The target is an HTH hxlR-type domain-containing protein from Enterococcaceae, modelled with this sequence: METKKINYTLCPKFEKAFSILGKKWNGLIIDVLLEEHGQRFVELSKTIPMLSDRVLAERLKELEEEQIVKKEEHLYVLTDKGVALQESFASVKRWSEEWCDAKEA

The starting binder is an antibody Fv, comprising the variable domains of a heavy chain (HC) and a light chain (LC): VH: EVQLQQSGAEIVRSGASVKLSCAASGFTSTEYFMHWVKQRPEQGLEWIGWITIDYGVTAYAPKFQGKATMTADTSSNTAYLQLSRLTSEDTAVYFCNGRDLVEVSGPFDYWGQGTTLTVSS VL: DVLMTQTPLSLPVSLGDQASISCRSSQSLLGRTGKNRLEWYLQKPGQSPKLLIYKASNRQSGVPDRFSGSGSGTDFTLKISRVEAEDLGVYYCFQNLRLPYTFGGGTKLEIK

Predicted complex (target, then binder):
Amino acid sequence: METKKINYTLCPKFEKAFSILGKKWNGLIIDVLLEEHGQRFVELSKTIPMLSDRVLAERLKELEEEQIVKKEEHLYVLTDKGVALQESFASVKRWSEEWCDAKEA
Amino acid sequence: EVQLQQSGAEIVRSGASVKLSCAASGFTSTEYFMHWVKQRPEQGLEWIGWITIDYGVTAYAPKFQGKATMTADTSSNTAYLQLSRLTSEDTAVYFCNGRDLVEVSGPFDYWGQGTTLTVSS
Amino acid sequence: DVLMTQTPLSLPVSLGDQASISCRSSQSLLGRTGKNRLEWYLQKPGQSPKLLIYKASNRQSGVPDRFSGSGSGTDFTLKISRVEAEDLGVYYCFQNLRLPYTFGGGTKLEIK
Repeated sequence: METKKINYTLCPKFEKAFSILGKKWNGLIIDVLLEEHGQRFVELSKTIPMLSDRVLAERLKELEEEQIVKKEEHLYVLTDKGVALQESFASVKRWSEEWCDAKEA
Repeated sequence: EVQLQQSGAEIVRSGASVKLSCAASGFTSTEYFMHWVKQRPEQGLEWIGWITIDYGVTAYAPKFQGKATMTADTSSNTAYLQLSRLTSEDTAVYFCNGRDLVEVSGPFDYWGQGTTLTVSS
Repeated sequence: DVLMTQTPLSLPVSLGDQASISCRSSQSLLGRTGKNRLEWYLQKPGQSPKLLIYKASNRQSGVPDRFSGSGSGTDFTLKISRVEAEDLGVYYCFQNLRLPYTFGGGTKLEIK
């Protein structure tokens, strides 16, 4: 029997988007900044309590490299690329409110 | 002095389109949101959406998708609100509101004077 | 959409009275940052709205200390400790946590 090659042809841009948004903590960091633009590092650290400062610093550097976040003076802010995620995150939040159960922990 | 100057009152026929403007002066940056707000006397205030002045990123309330189109001209620091397929329901005062979200002593909050739009049949 | 319900719709007062305006939201406005994304605006007759209170309890620069905001989650209150003539107009609550952003229906503060 010939092994049939399964070729998943995904949109390269969509794959890129999820390589960023699917990484643990990136969505939560972006969500905090969408809620309140301009956060000091220590404020972000306190808002996401399970996220260590070392990992937070790593993720912020990666988000800056992707031009989603920028640092102005002492504040991390979203770029316009980051701000463009607002409506997408609103949709995910509505979905999560209906379909996800957070109270079982 | 920081100021938002909106375009003058408009009387427009049903079915037509109109483009309202909001020009910012005295602002030190173009890194802010311009919100648009509709006010009908019996219905209070309605949020239409926001636009970023720099690159024109938008968010719309679903009620206004297809009705409203927001654009911005970064070089003139001016935001525009276009309303299409006008009906009597579009008769209102339209405000622009400039907001920066960095809140050390409070967000900046600047309002235009409002533009009255009247849709005639 | 987050429904914002203000009470009362009209609040007649005498000058010098204490006034209290309620705003209830259909969903919690307590954000991930631990802040309630609830604002209060005053629109005086013939004028644009003006921000009074942000994040439920913080007075905007230039707002007199007779204005205070309180509450959390779904129930919020604006209090005016001693009403002055310049305080008359329509008060709106506003949530900016969840798209689409929404206003309350307004409370008209007027002289008896």

Numbering is sequential along each chain; binder residues carry an HC or LC prefix, and unprefixed residues belong to the target. All structures and binding outcomes are in silico predictions, not measurements.

The site spans helices, strands and loops and is rich in acidic residues. Initially, the heavy chain covers Asp80, Val83, Ala84, Gln86 and Glu87, and reaches His37 and Lys70. The light chain gathers around Glu35 and Glu36, with its CDR3 extending to Ala90 and Glu97. Each variant is compared with the working design, the best so far, whose sequence changes only when a variant surpasses it.

If HC Y55G, HC S105R and LC R32M are applied, predicted binding falls sharply. In the starting design, HC Tyr55 in CDR2 lies against Asp80 and hydrogen-bonds to it through the backbone, while LC Arg32 in CDR1 touches Leu28 and Val32. HC Ser105 has no lasting contact. The variant cannot be placed reliably on the target, so the cause is unresolved.

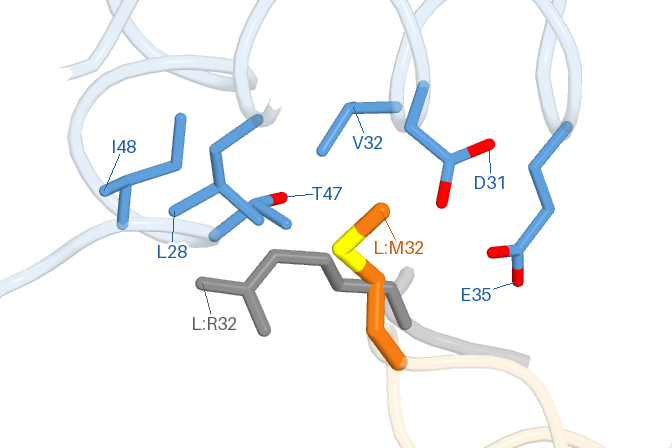
LC R32M near target Leu28, Asp31, Val32 and Glu35, with the old side chain in gray, the new in orange and target residues in blue. Only one of the repeated predictions is pictured each time, with dashes for its possible hydrogen bonds; some don't hold up in repeat predictions, and the text doesn't count them.

For LC R32Q with LC L97I, the model suggests no real difference in affinity. LC Gln32 exchanges the arginine's nonpolar contacts for hydrogen bonds to Asp31 and Glu35. Meanwhile, LC Ile97 in CDR3 only grazes Glu35, and LC Thr33 loses its side-chain hold on that residue. Gains and losses may cancel, and the starting design stands.

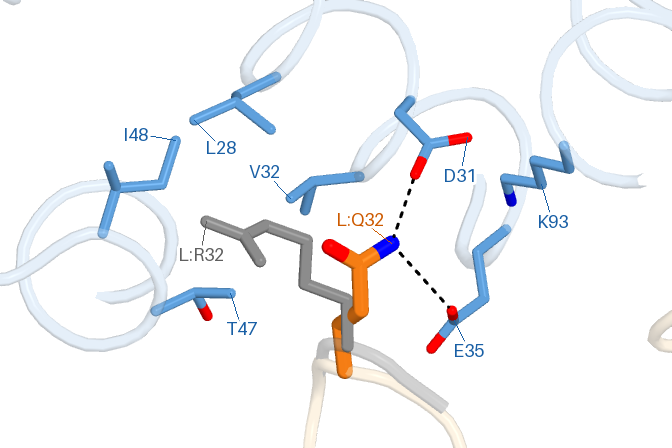
LC R32Q beside target Leu28, Asp31, Val32 and Glu35.

According to the model, LC L97D with LC R98G greatly diminishes binding. The first substitution puts a carboxylate where leucine rested against Glu35, and the second removes the arginine that paired with Glu97. Charge repulsion and a more flexible CDR3 are plausible causes, although no dependable complex emerges to confirm either.

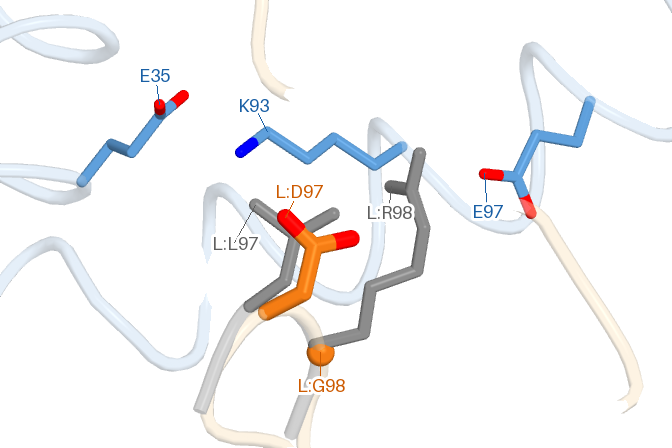
LC L97D and LC R98G laid onto the earlier design's pose, near target Glu35, Lys93 and Glu97.

With HC Y55K, HC V57L and LC K55T, predicted target engagement is severely reduced. HC Val57 in CDR2 had fitted against Asp80, Val83 and Ala84, where a longer leucine may crowd the helix. The variant also gives up the HC Tyr55 ring and the salt bridge from LC Lys55, in CDR2, to Glu36. Its binding mode is too uncertain to separate these effects.

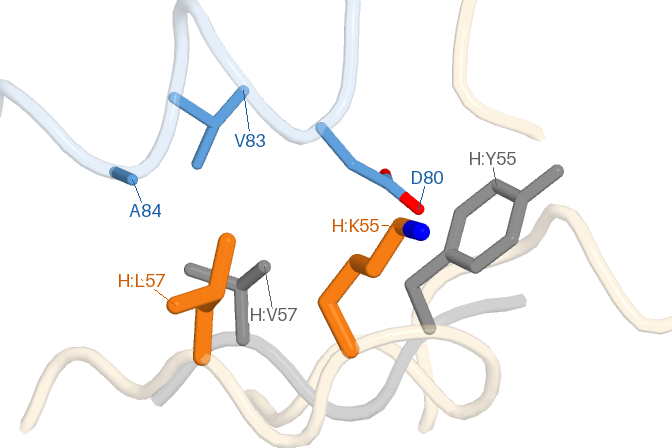
HC V57L and HC Y55K beside target Asp80, Val83 and Ala84.

Under HC L101R, HC V102W and LC R32M, predicted affinity goes up. In CDR3, HC Arg101 trades the leucine's contact with His37 for a salt bridge to Asp80. HC Trp102 lies against His37 and Val77, where valine had only skimmed the surface. LC Met32 runs along Asp31, Val32 and Glu35, retaining the backbone hydrogen bond to Glu35. Charge pairing and added burial could both contribute, and all three substitutions enter the working design.

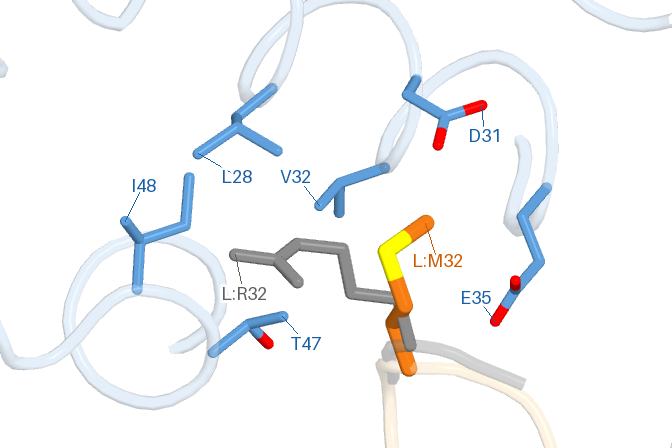
LC R32M alongside target Asp31, Val32 and Glu35.

If HC W50F and LC K55P are introduced, binding is expected to go down. HC Phe50 in CDR2 still meets Val83 and Gln86, though with a smaller ring. LC Pro55 cannot maintain the salt bridge to Glu36, and LC Arg37 loses its own bridge to that residue. New contacts with Glu36 from LC Thr33 and LC Lys35 apparently fail to compensate.

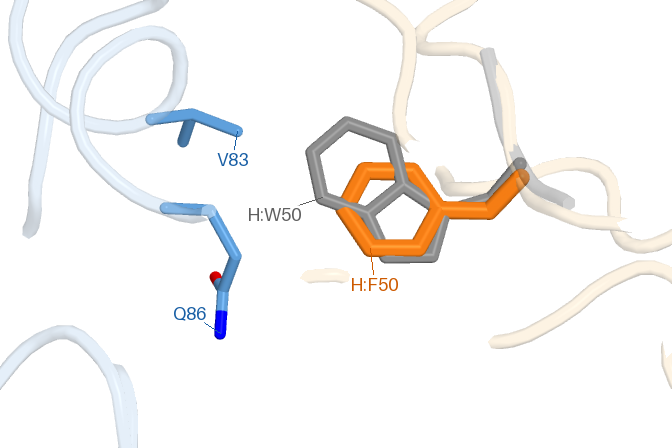
HC W50F against target Val83 and Gln86.

The likely result of HC D54S with HC S105R is a gain in predicted affinity. HC Asp54 in CDR2 had held a negative charge close to Asp80, and serine replaces that repulsion with a hydrogen bond. LC Arg37 also gains contacts with Glu35. HC Arg105 has no persistent partner, so the serine offers the clearer explanation, although it is not tested alone. Both are carried forward.

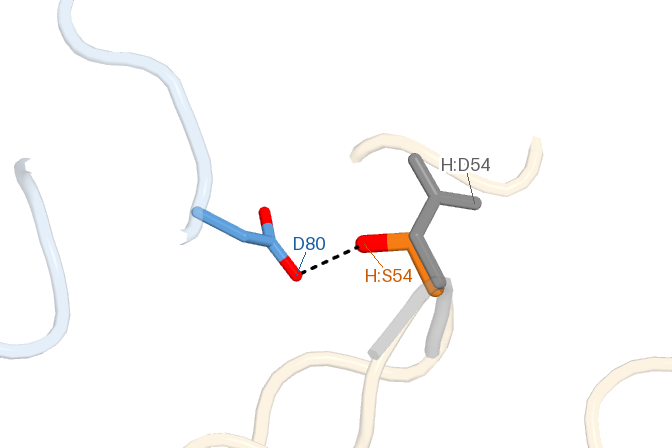
HC D54S next to target Asp80.

In the model, HC F33Y, HC T58L and LC K55I together weaken binding. HC Tyr33 in CDR1 preserves the contact with Val83, and HC Leu58 remains as marginal to Glu87 as the threonine was. The conspicuous loss is again the salt bridge from LC Lys55 to Glu36, accompanied by looser contact between LC Arg37 and Glu35.

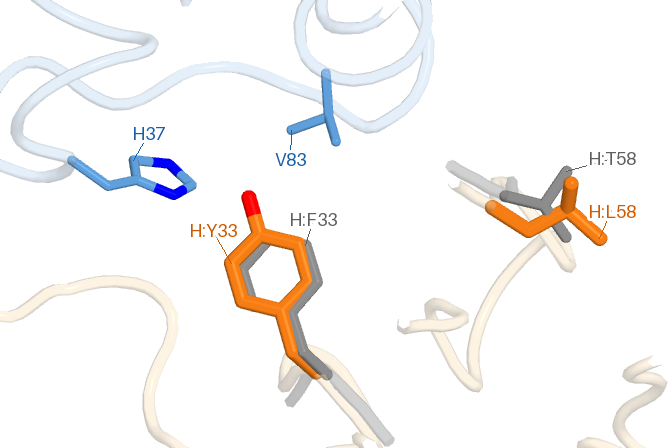
HC F33Y and HC T58L, shown with target His37 and Val83.

With HC E31K, HC Y55G and LC R37Y, modelled target engagement improves. Reversing the charge at HC 31 in CDR1 switches its salt bridge from Lys70 to Glu72. HC Gly55 keeps the backbone hydrogen bond to Asp80 without the ring. LC Tyr37 in CDR1 lies against Glu35 and hydrogen-bonds to both Glu35 and Glu36, where arginine had bonded to the Glu35 backbone. HC Arg101 gains a bond to the Leu78 backbone, while HC Thr52 loses one to Asp80.

This variant becomes the working design. It now contains all three substitutions of the unsuccessful first variant, which suggests that their effect depends on the surrounding residues.

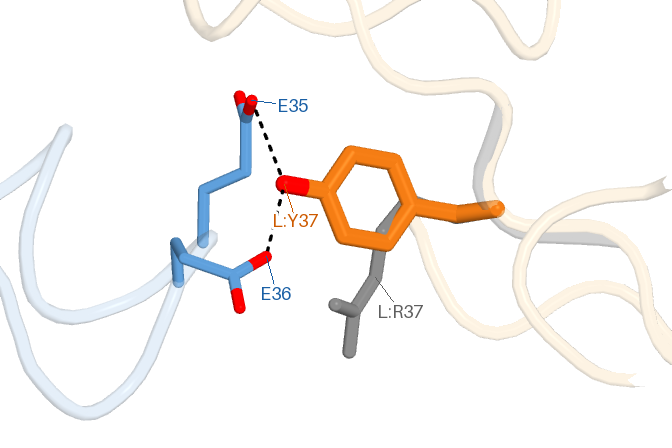
LC R37Y beside target Glu35 and Glu36.

Under HC K31H and HC V57Q, computed affinity goes down. HC His31, probably uncharged, forfeits the salt bridge to Glu72 and only brushes Lys70. HC Gln57 still touches Asp80 and Ala84 but leaves Val83, consistent with a polar side chain being less suited to this small hydrophobic patch.

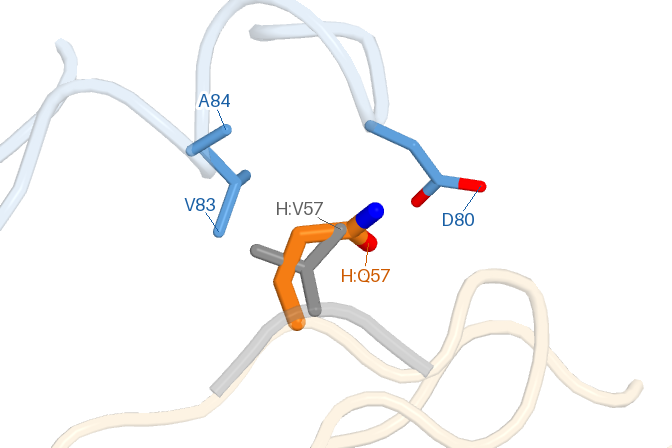
HC V57Q near target Asp80, Val83 and Ala84.

If HC W102Y, LC T33S and LC Y37K are applied, predicted binding declines. HC Tyr102 stays against Val77 and adds a hydrogen bond to Glu72, and LC Lys37 forms a salt bridge with Glu36 and a bond to the Glu35 backbone. However, LC Ser33 loses both of the threonine's hydrogen bonds to Glu35, and the LC Tyr37 ring is gone. The weakened grip on Glu35 may outweigh the new polar contacts.

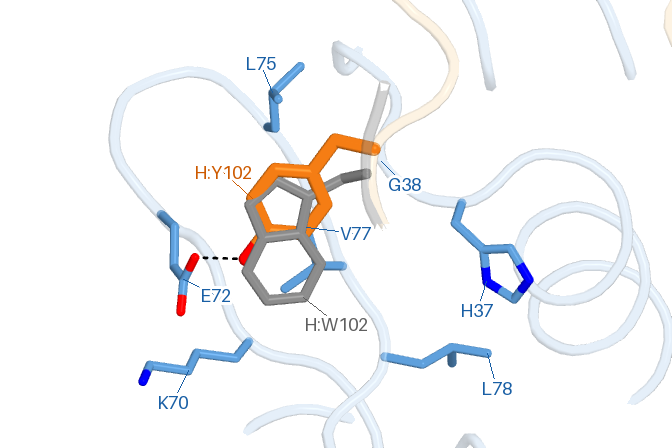
HC W102Y among target His37, Glu72, Leu75 and Val77.

For LC T33S, LC K35P and LC L99P, the prediction is a large loss in affinity. Here LC Ser33 retains both hydrogen bonds to Glu35, so serine can make them in some settings. LC Pro35 abolishes a salt bridge to Glu36, LC Pro99 gives up the leucine's close fit to Gln86 and Ala90, and LC Tyr37 loses its bond to Glu35. The prolines may also distort CDR1 and CDR3.

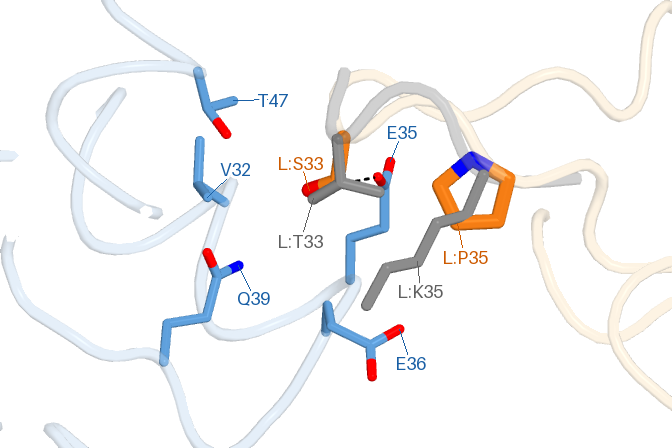
LC T33S and LC K35P near target Val32, Glu35 and Glu36.

The model indicates that HC W102I, HC F108V and LC M32T diminish binding. HC Ile102 leaves Val77 and forms a backbone hydrogen bond with Gly38, while new contacts from HC Val104 and HC Arg105 suggest a shifted CDR3. HC 108 has no stable target contact in either form, but may support that loop. LC Thr32 keeps its backbone bond to Glu35 yet loses the methionine's side-chain contacts with Asp31, Val32 and Glu35.

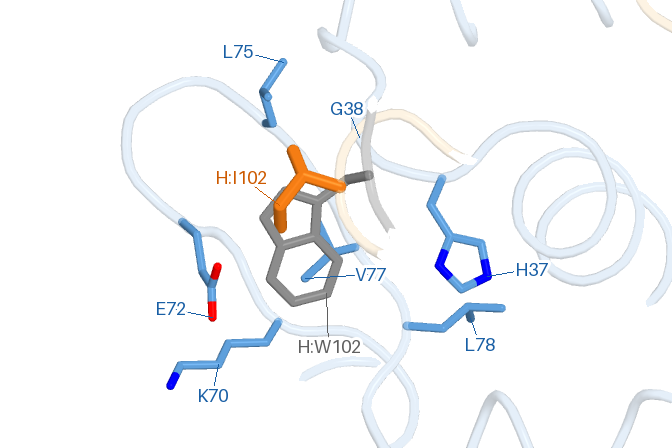
HC W102I near target His37, Gly38 and Val77.

With HC F33Y, LC K35F and LC Y37I, predicted engagement is greatly reduced. HC Tyr33 keeps Val83 but loses the contact that phenylalanine now makes with His37. LC Phe35 cannot form the salt bridge to Glu36, and LC Ile37 has no hydroxyl to offer either glutamate. LC Met32 also loosens against Glu35. Presenting hydrophobic groups to these carboxylates probably leaves their charges poorly satisfied.

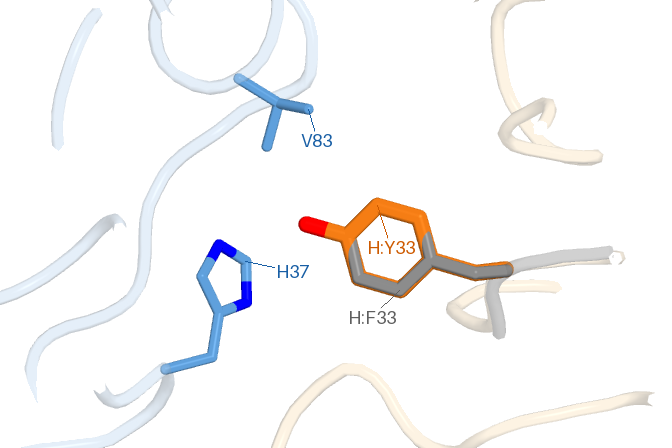
HC F33Y beside target His37 and Val83.

Under HC W102I, HC R105P and LC R98Q, predicted affinity holds about steady. This time HC Ile102 remains against Val77, so tryptophan does not appear indispensable. HC Pro105, like the arginine, has no regular target partner. The salt bridge from LC Arg98 to Glu97 and the bond from HC Arg101 to Leu78 both disappear, and the contacts do not explain why this costs so little. The working design is retained.

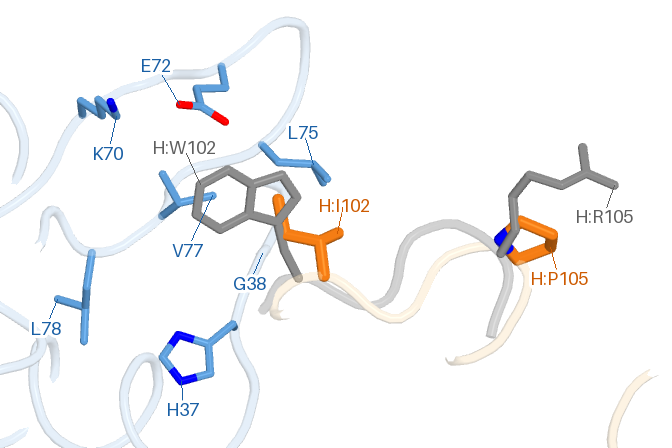
HC W102I and HC R105P, shown with target His37, Gly38 and Val77.

If HC S54V, LC L97Y and LC Y101L are applied, binding is predicted to fall. HC Val54 cannot donate the serine's hydrogen bond to Asp80, and the bonds from HC Gly55 to Asp80 and HC Arg101 to Leu78 also vanish. LC Tyr97 maintains contact with Glu35, LC Leu101 loses a faint contact with Gln86, and LC Arg98 parts from Glu97. Disruption around Asp80 is a plausible cause.

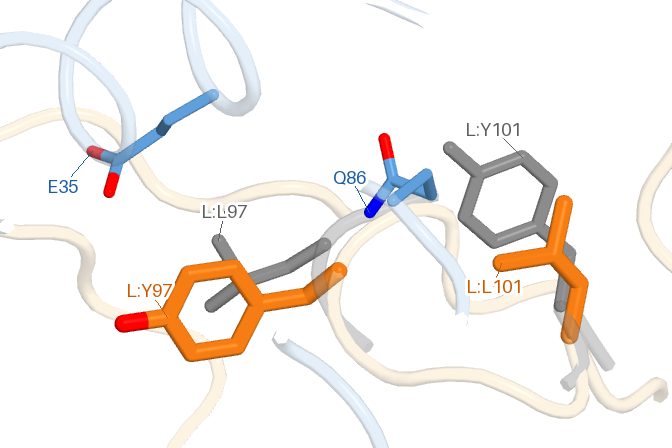
LC L97Y and LC Y101L near target Glu35 and Gln86.

The best design overall carries HC E31K, D54S, Y55G, L101R, V102W and S105R, together with LC R32M and R37Y. Its interface is modelled with confidence, and it is predicted to bind far better than the starting design: VH: EVQLQQSGAEIVRSGASVKLSCAASGFTSTKYFMHWVKQRPEQGLEWIGWITISGGVTAYAPKFQGKATMTADTSSNTAYLQLSRLTSEDTAVYFCNGRDRWEVRGPFDYWGQGTTLTVSS VL: DVLMTQTPLSLPVSLGDQASISCRSSQSLLGMTGKNYLEWYLQKPGQSPKLLIYKASNRQSGVPDRFSGSGSGTDFTLKISRVEAEDLGVYYCFQNLRLPYTFGGGTKLEIK

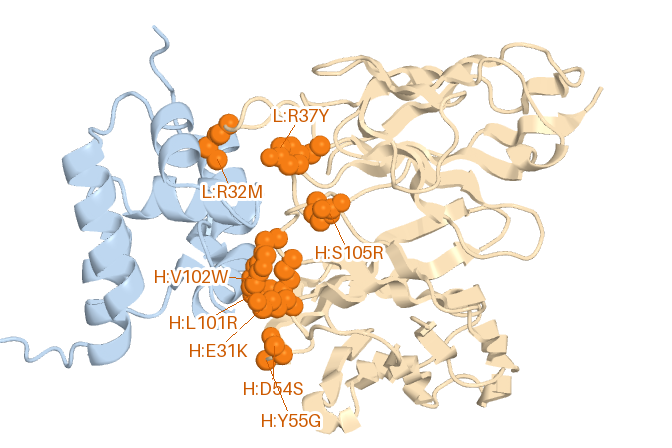
The final complex, with the target in pale blue, the binder in pale orange and side chains that differ from the start as orange spheres.

Taken together, the predictions favor hydrogen-bond donors and positive charges directed at the target's acidic residues, although no substitution is tested alone. Asp80 is well served by a small donor at HC 54, the backbone of HC 55 and arginine at HC 101, while Glu72 pairs with lysine at HC 31. Glu35 and Glu36 are held by LC Thr33, LC Tyr37 and lysines at LC 35 and LC 55; every variant replacing either lysine fares worse.

Nonpolar contacts complete the favored interface: HC Phe33, HC Trp50 and compact HC Val57 around Val83, a hydrophobic side chain at HC 102 against Val77, LC Met32 along Val32, and LC Leu99 against Gln86 and Ala90. The salt bridge to Glu97 appears more negotiable. The predictions argue against placing carboxylates beside Asp80 or Glu35, replacing the polar partners of Asp80, Glu35 and Glu36 with hydrophobic residues, and introducing proline at light-chain positions that contact the target.